# Nanobody substitutions against the manganese transport regulator

A methionine stood out at this site on the manganese transport regulator, a greasy side chain on a largely charged helical surface. Every structure and binding outcome described here was computed, not measured.

Target: MQEVRETYIERIYELKQRKGYVRATDLASILNVKPSTVTEMLQKLSKEGYVHYEKYRVVDLTPKGLVLAQQLEKRHQAIKKLLMYIGVSEEIADKDACIIEHIISKESIEKIQDFAKKI

Starting nanobody: QVQLVESGGGLVQPGGSLRLSCAASGSLDNFDKVGWYRQAPGEQRESVASMLFGIRINYADSVKGRFTISRDNAKNTVALQMNSLKPEDTAVYYCHARNKRGGIDLEYWGQGTQVTVSS

Predicted starting complex, target first:
């Protein structure tokens, strides 16, 4: 699932900002999944060029992974701000933004981002 | 990675005013929530005023009408204007910034500035 892959990339980015480093066990804890599931996904993301991962080592984003993580962060913030602007509670706006950011078209998110800057 | 630095605290008589300022090492636009907390000795830290995306402003009931949160885009600072100060406002005041995303809060705190209201 593209959404699941993007979620891993987001969590790596966020944990790096919070802790300065990321291990597979950190991801297993946050995502509430088995370590073997995390390892399988990290290996796939490494093959696809999004992460640097070796067993028993810290996880890092490649430049490709970092660009995607930063785009997802900007999408999330713009969608959340728009939803709250029109009256949605923060809890619901955050939840919906987490989903919408993975499926929204380029044209739609660009328009939302432009609008969010004005408000 | 983000540093928040408060200024403007001090000693003031009841009925007086102070203006607190918080400067951030990165753009304050990078956070969904910025604001002020305070903590008196032996008390829990409590929210005083917050600004969510610049579109929602909230105040603690105890400071409504006396305190005003504002943002200075030119200086990249968030400020708290405190008028009609009371001895009960005596506390360490902390600048706070946050990004909330999918159950992960990335929170940043300043070191605090002392406000003392006494005769």
């Amino acid at each position: 699932m593209q959404e699941v892959r993007e979620t891993y990339i987001e969590r790596i980015y966020e944990l790096k900002q919070r802790k300065g480093y990321v291990r597979a066990t950190d991801l297993a804890s946050i995502l509430n999944v088995k370590p073997s599931t995390v390892t399988e996904m990290l290996q796939k993301l490494s093959k696809e060029g999004y992460v640097h991962y070796e067993k028993y080592r810290v996880v890092d984003l490649t430049p490709k992974g970092l660009v995607l993580a930063q785009q997802l962060e900007k999408r999330h913030q713009a969608i959340k701000k728009l939803l709250m602007y029109i009256g949605v509670s923060e809890e619901i706006a955050d939840k919906d933004a987490c989903i919408i950011e993975h499926i929204i078209s380029k044209e739609s998110i660009e328009k939302i981002q432009d609008f969010a800057k004005k408000i | 990675q983000v540093q928040l630095v408060e200024s403007g605290g001090g000693l003031v008589q009841p009925g007086g005013s102070l203006r607190l300022s918080c400067a951030a090492s990165g753009s304050l636009d990078n956070f969904d929530k910025v604001g002020w907390y305070r903590q008196a000795p032996g008390e829990q830290r409590e929210s005083v005023a917050s600004m969510l995306f610049g579109i929602r402003i909230n105040y603690a009931d105890s400071v409504k009408g006396r305190f005003t949160i504002s943002r200075d885009n030119a200086k990249n600072t968030v400020a708290l204007q405190m008028n009609s100060l009371k001895p009960e406002d005596t506390a360490v005041y902390y600048c706070h910034a946050r990004n909330k995303r999918g159950g992960i809060d990335l929170e940043y705190w300043g070191q605090g500035t002392q406000v003392t209201v006494s005769s």

Numbering is sequential along each chain, not by an antibody scheme. Substitutions are always in the binder.

## Phe31 to Pro and Asn99 to Pro

With Phe31 and Asn99 both changed to Pro, the binder was predicted to bind far less readily than the starting design. No reliable pose emerged. Phe31 in CDR1 had grazed the target's Gln77, and Asn99 in CDR3 had hydrogen-bonded to it. Proline cannot donate that bond and may have distorted either loop.

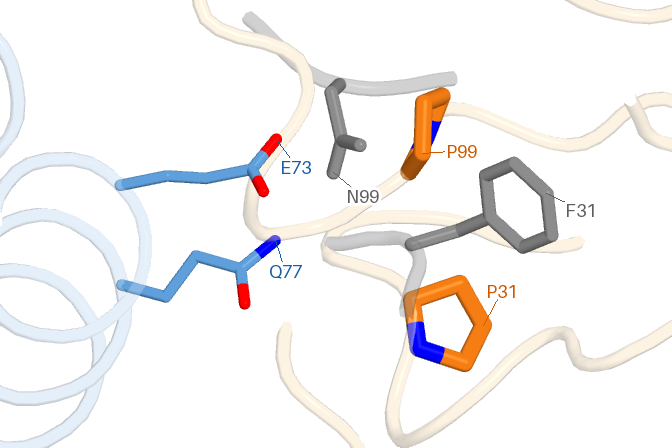
Both proline substitutions overlaid on the earlier pose near Glu73 and Gln77, with old side chains gray, new ones orange and target residues blue. The close-ups each come from a single predicted structure, whose polar contacts are dashed; the discussion ignores those that don't recur across predictions.

## Asn99 to Lys and Ile104 to Phe

The modelled interface for Asn99 to Lys with Ile104 to Phe was better than the starting one. Lys99 traded the bond to the target's Gln77 for one to Gln17 and a salt bridge with Glu73. Also in CDR3, Phe104 packed against the target's Glu14, Arg18 and Ile30, where isoleucine had met Arg11 and Ile30. Either charge pairing or the broader ring could have helped, and both were carried forward.

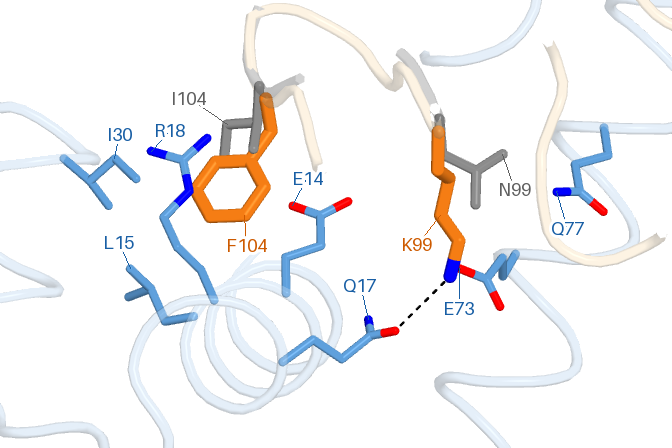
Asn99 to Lys and Ile104 to Phe near the target's Gln17, Arg18 and Glu73.

## Leu52 to Ile and Gly103 to Asp

Against the best design so far, Leu52 to Ile with Gly103 to Asp raised predicted affinity. Both were kept, though the contacts did not explain the gain. Ile52 in CDR2 met the target's Met84 and Glu90 as leucine had, and position 103 still made no lasting contact. The binder's Lys100 and Leu106 even lost interactions.

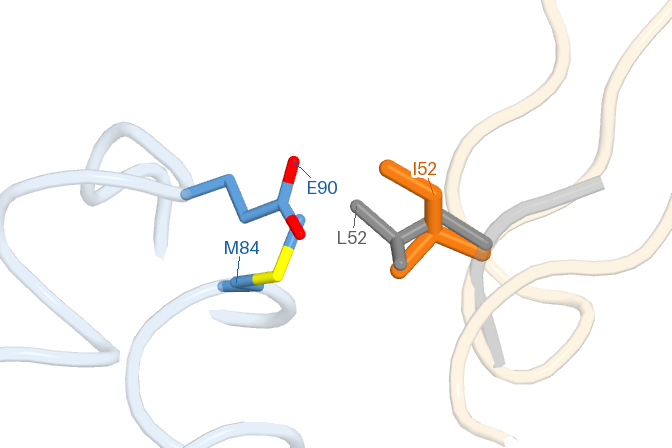
Leu52 to Ile beside the target's Met84 and Glu90.

## Asp32 to Ser and Arg101 to Lys

Asp32 to Ser with Arg101 to Lys was a large predicted regression, leaving no credible pose. Asp32 in CDR1 had paired with the target's Lys80. Arg101 in CDR3 had formed salt bridges with the target's Glu10, Glu14 and Glu101, packed against His76 and hydrogen-bonded to Leu72's backbone. Serine lacks the negative charge, and lysine probably cannot reproduce arginine's spread of bonds.

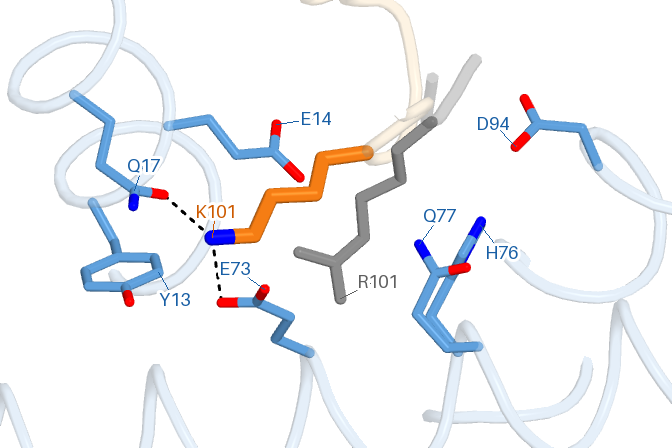
Arg101 to Lys near the target's Glu14, Glu73 and His76.

## Asp32 to Trp and Arg101 to Trp

With Trp at both Asp32 and Arg101, the binder was expected to fall far short of the best design so far. Its placement was uncertain. Bulky neutral rings could supply neither set of salt bridges.

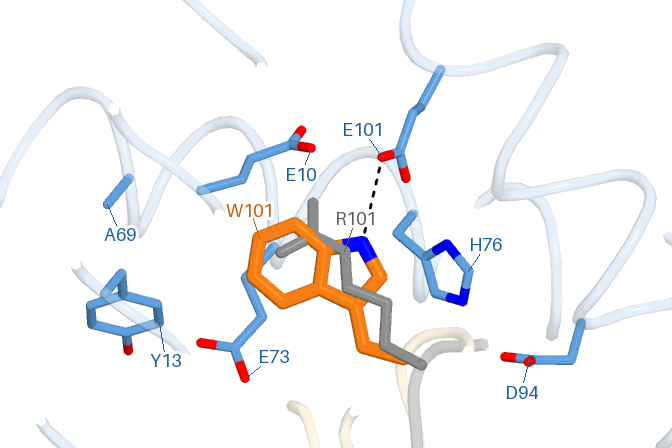
Arg101 to Trp near the target's Glu10, His76 and Glu101.

## Arg56 to Lys and Leu106 to Arg

Carrying Arg56 to Lys and Leu106 to Arg, the binder was predicted to bind less readily. Arg56 in CDR2 had hydrogen-bonded to the target's backbone at Met84 and Val88, whereas lysine held no stable contact. Arg106 in CDR3 gained a salt bridge with the target's Glu73, but the binder's Lys99 lost its bond to Gln17. The losses apparently outweighed the new pairing.

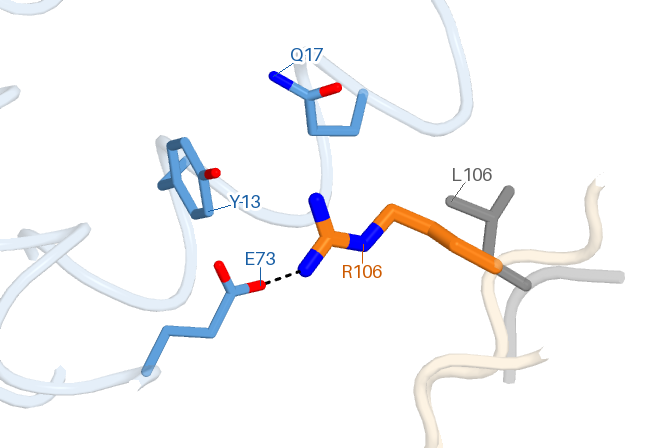
Leu106 to Arg near the target's Gln17 and Glu73.

## Ile52 to Lys and Arg98 to Ile

The computed interface for Ile52 to Lys with Arg98 to Ile was far worse than that of the best design so far. No dependable pose remained. The pair put a charge where the binder had packed against the target's Met84 and removed the CDR3 salt bridge to Glu90. Either could have been costly.

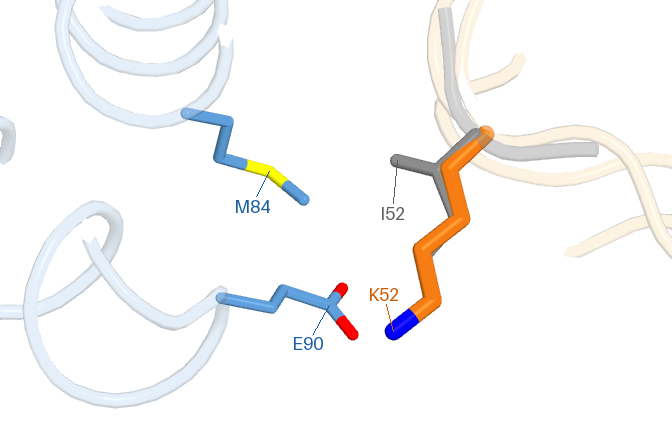
Ile52 to Lys overlaid on the earlier pose beside the target's Met84 and Glu90.

## Arg101 to Tyr and Gly102 to Lys

Arg101 to Tyr with Gly102 to Lys lowered predicted affinity. Tyrosine packed against the target's Glu14 and hydrogen-bonded to Glu73, but arginine's salt bridges were gone. Lys102 lost glycine's backbone bond to the target's Asp94 and sat near the like-charged Arg11. A new salt bridge from the binder's Asp103 to Arg11 seemingly did not compensate.

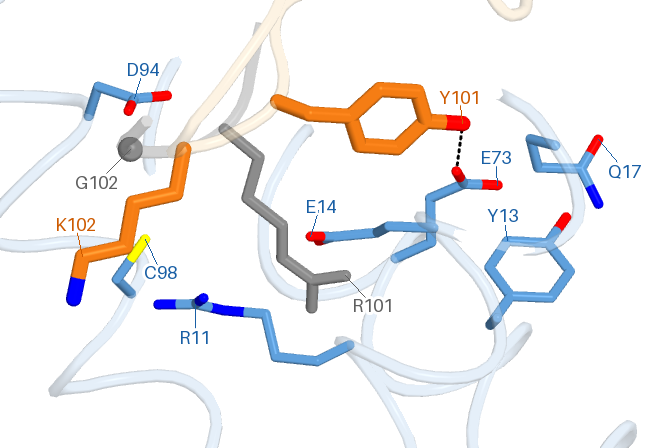
Arg101 to Tyr and Gly102 to Lys near the target's Arg11, Glu14, Glu73 and Asp94.

## Phe53 to Ile and Arg101 to Glu

Phe53 to Ile with Arg101 to Glu was a steep modelled decline, without a convincing pose. Phe53 in CDR2 had lain across the target's Gln77, Lys80, Lys81 and Met84, a surface isoleucine would probably cover less well. The new glutamate was likely repelled by the acids that had held arginine.

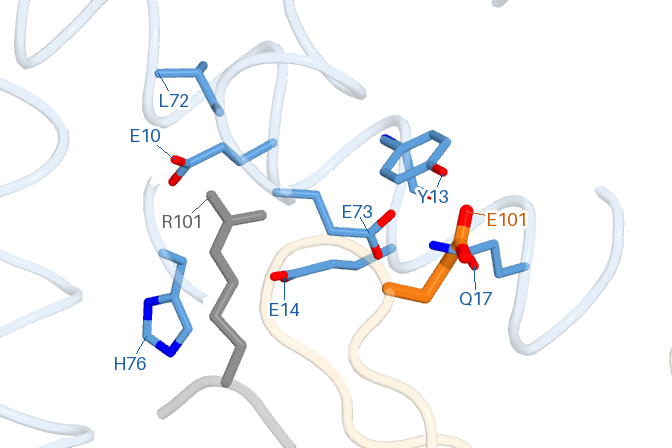
Arg101 to Glu overlaid on the earlier pose near the target's Glu10, Glu14 and His76.

## Asp32 to Trp and Asp105 to Asn

With Asp32 to Trp and Asp105 to Asn in place, predicted binding trailed the best design so far by a wide margin. Trp32 packed against the target's Lys80 and Glu90 but gave up the salt bridge, while position 105 had no persistent contact either way. The binder's Asn30 lost its bond to the target's Gln77, and Arg56 released Met84. Arg101 was unchanged, so Trp32 may also have contributed to the earlier double-tryptophan result.

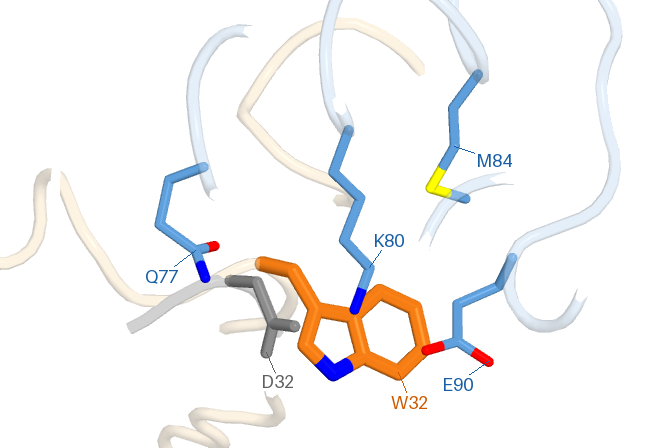
Asp32 to Trp near the target's Lys80 and Glu90.

## Phe53 to Gln and Arg101 to Tyr

Given Phe53 to Gln and Arg101 to Tyr, the binder was expected to bind much less readily, and it could not be placed reliably. Tyr101 had retained a pose alongside Lys102, which suggests that replacing the ring over the target's Met84 with a polar amide added to the damage.

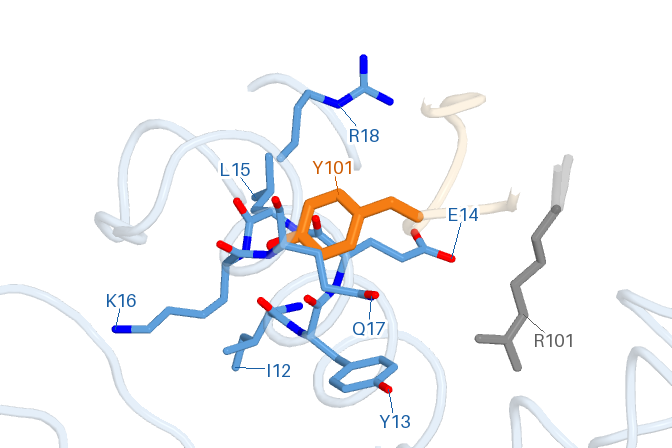
Arg101 to Tyr overlaid on the earlier pose near the target's Tyr13, Glu14 and Gln17.

## Arg56 to Lys and Phe104 to Ile

The predicted interface for Arg56 to Lys with Phe104 to Ile was worse than that of the best design so far. Lys56 only brushed the target's Met84, again missing the backbone bonds. Ile104 reached the target's Arg11, Glu14 and Ile30, while phenylalanine by then rested only on Glu14. Wider packing apparently could not replace those bonds.

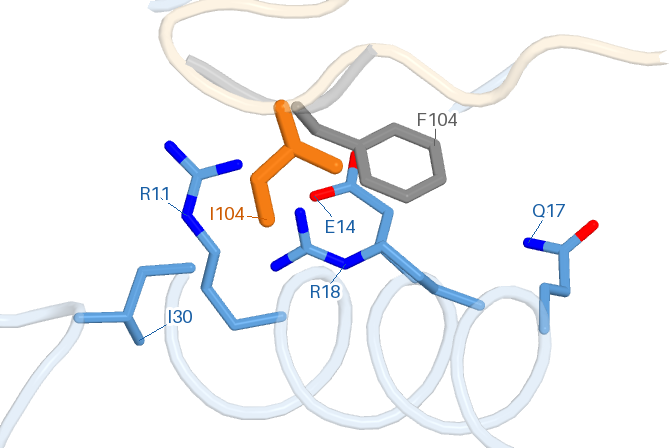
Phe104 to Ile near the target's Arg11, Glu14 and Ile30.

## Gly102 to Glu and Phe104 to Trp

Gly102 to Glu with Phe104 to Trp reduced computed affinity. Glu102 kept the backbone bond to the target's Asp94 and paired with Arg11, while Trp104 added packing against Arg18. However, the binder's Arg101 lost its links to the target's Leu72 and Glu101, perhaps because larger neighbours displaced it.

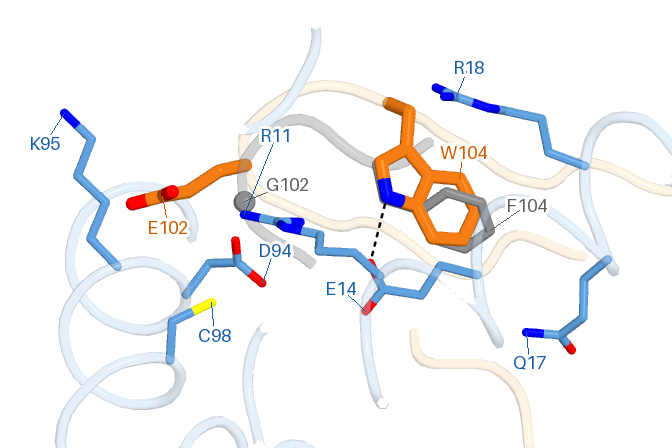
Gly102 to Glu and Phe104 to Trp near the target's Arg11, Arg18 and Asp94.

## Phe104 to Tyr and Leu106 to Phe

Phe104 to Tyr with Leu106 to Phe was a predicted step back. Tyr104 extended its packing from the target's Glu14 to Arg11 and Arg18. Phe106 covered the target's Glu14, Gln17 and Arg18, where leucine had only skimmed Gln17. These added contacts did not explain the decline.

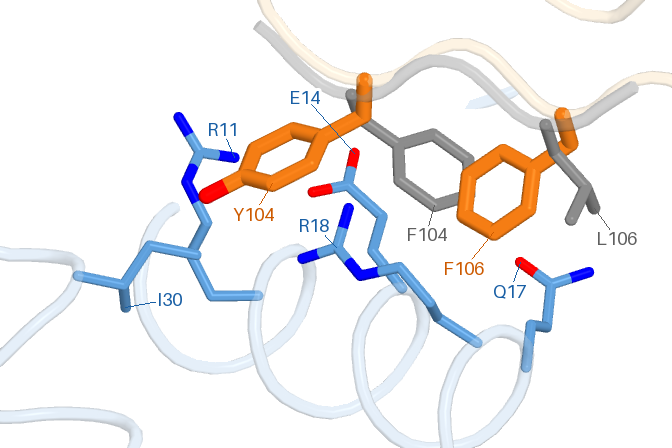
Phe104 to Tyr and Leu106 to Phe near the target's Glu14, Gln17 and Arg18.

## Arg98 to Lys and Phe104 to Tyr

With Arg98 to Lys and Phe104 to Tyr, the binder was predicted to underperform the best design so far. Lys98 lost the salt bridge to the target's Glu90, possibly for lack of reach. Tyr104 packed against the target's Arg18 instead of Glu14. Tyrosine had also featured in the previous candidate, so lysine could not be blamed alone.

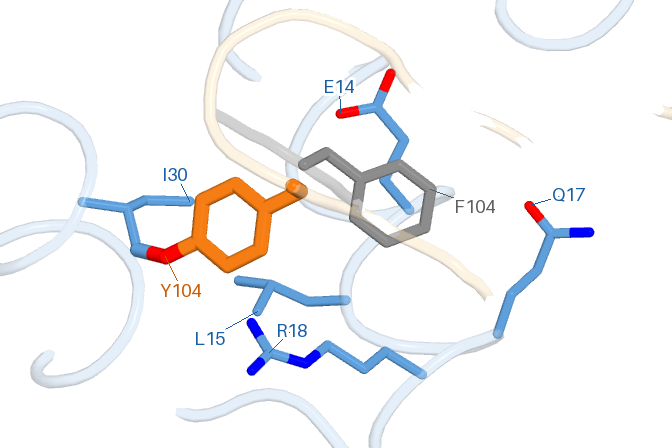
Phe104 to Tyr near the target's Glu14 and Arg18.

## Phe31 to Met and Arg101 to Asn

Carrying Phe31 to Met and Arg101 to Asn, the binder was expected to bind far less readily and had no trustworthy pose. Phe31 had hardly met the target, so the likelier cause was short, neutral asparagine failing to span the target's glutamates.

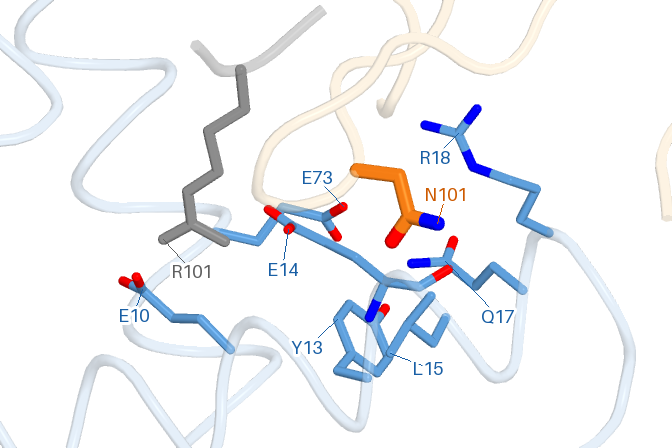
Arg101 to Asn overlaid on the earlier pose near the target's Glu10, Glu14 and Glu73.

## The resulting design

The best design overall combined Leu52 to Ile, Asn99 to Lys, Gly103 to Asp and Ile104 to Phe. It was predicted to bind far better than the start, with moderate confidence in its interface.

Final nanobody: QVQLVESGGGLVQPGGSLRLSCAASGSLDNFDKVGWYRQAPGEQRESVASMIFGIRINYADSVKGRFTISRDNAKNTVALQMNSLKPEDTAVYYCHARKKRGDFDLEYWGQGTQVTVSS

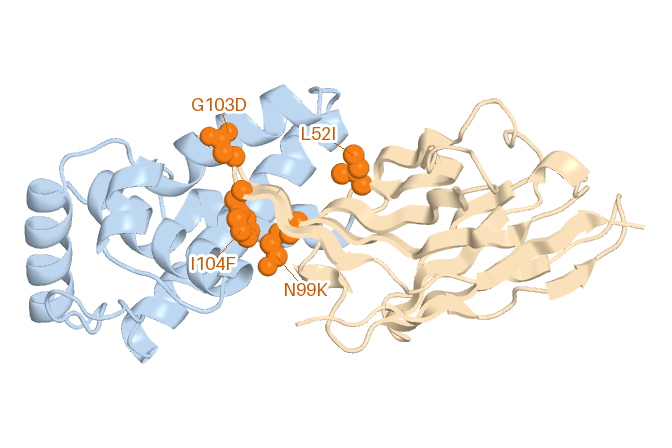
The final complex, with the target pale blue, the binder pale orange and substituted side chains as orange spheres.

## What the predictions favored

Substitutions came in pairs, so individual preferences remain inferences. The predictions favored arginine at binder position 101, facing the target's Glu10, Glu14 and Glu101; every candidate replacing it fared worse. Around the target's Met84, they favored hydrophobic Ile52, Phe53 and Ile55, with Arg56 bonding to the target's backbone.

The preferred charge pairs joined the binder's Asp32, Arg98 and Lys99 to the target's Lys80, Glu90 and Glu73, respectively. Glycine suited binder position 102, and phenylalanine suited 104.

The predictions argued against prolines at binder positions 31 and 99, lysine in place of the interface arginines, and extra bulk at 32, 102, 104 or 106. Added packing or new salt bridges did not pay off in candidates that broke the bonds made by the binder's Arg56 or Arg101.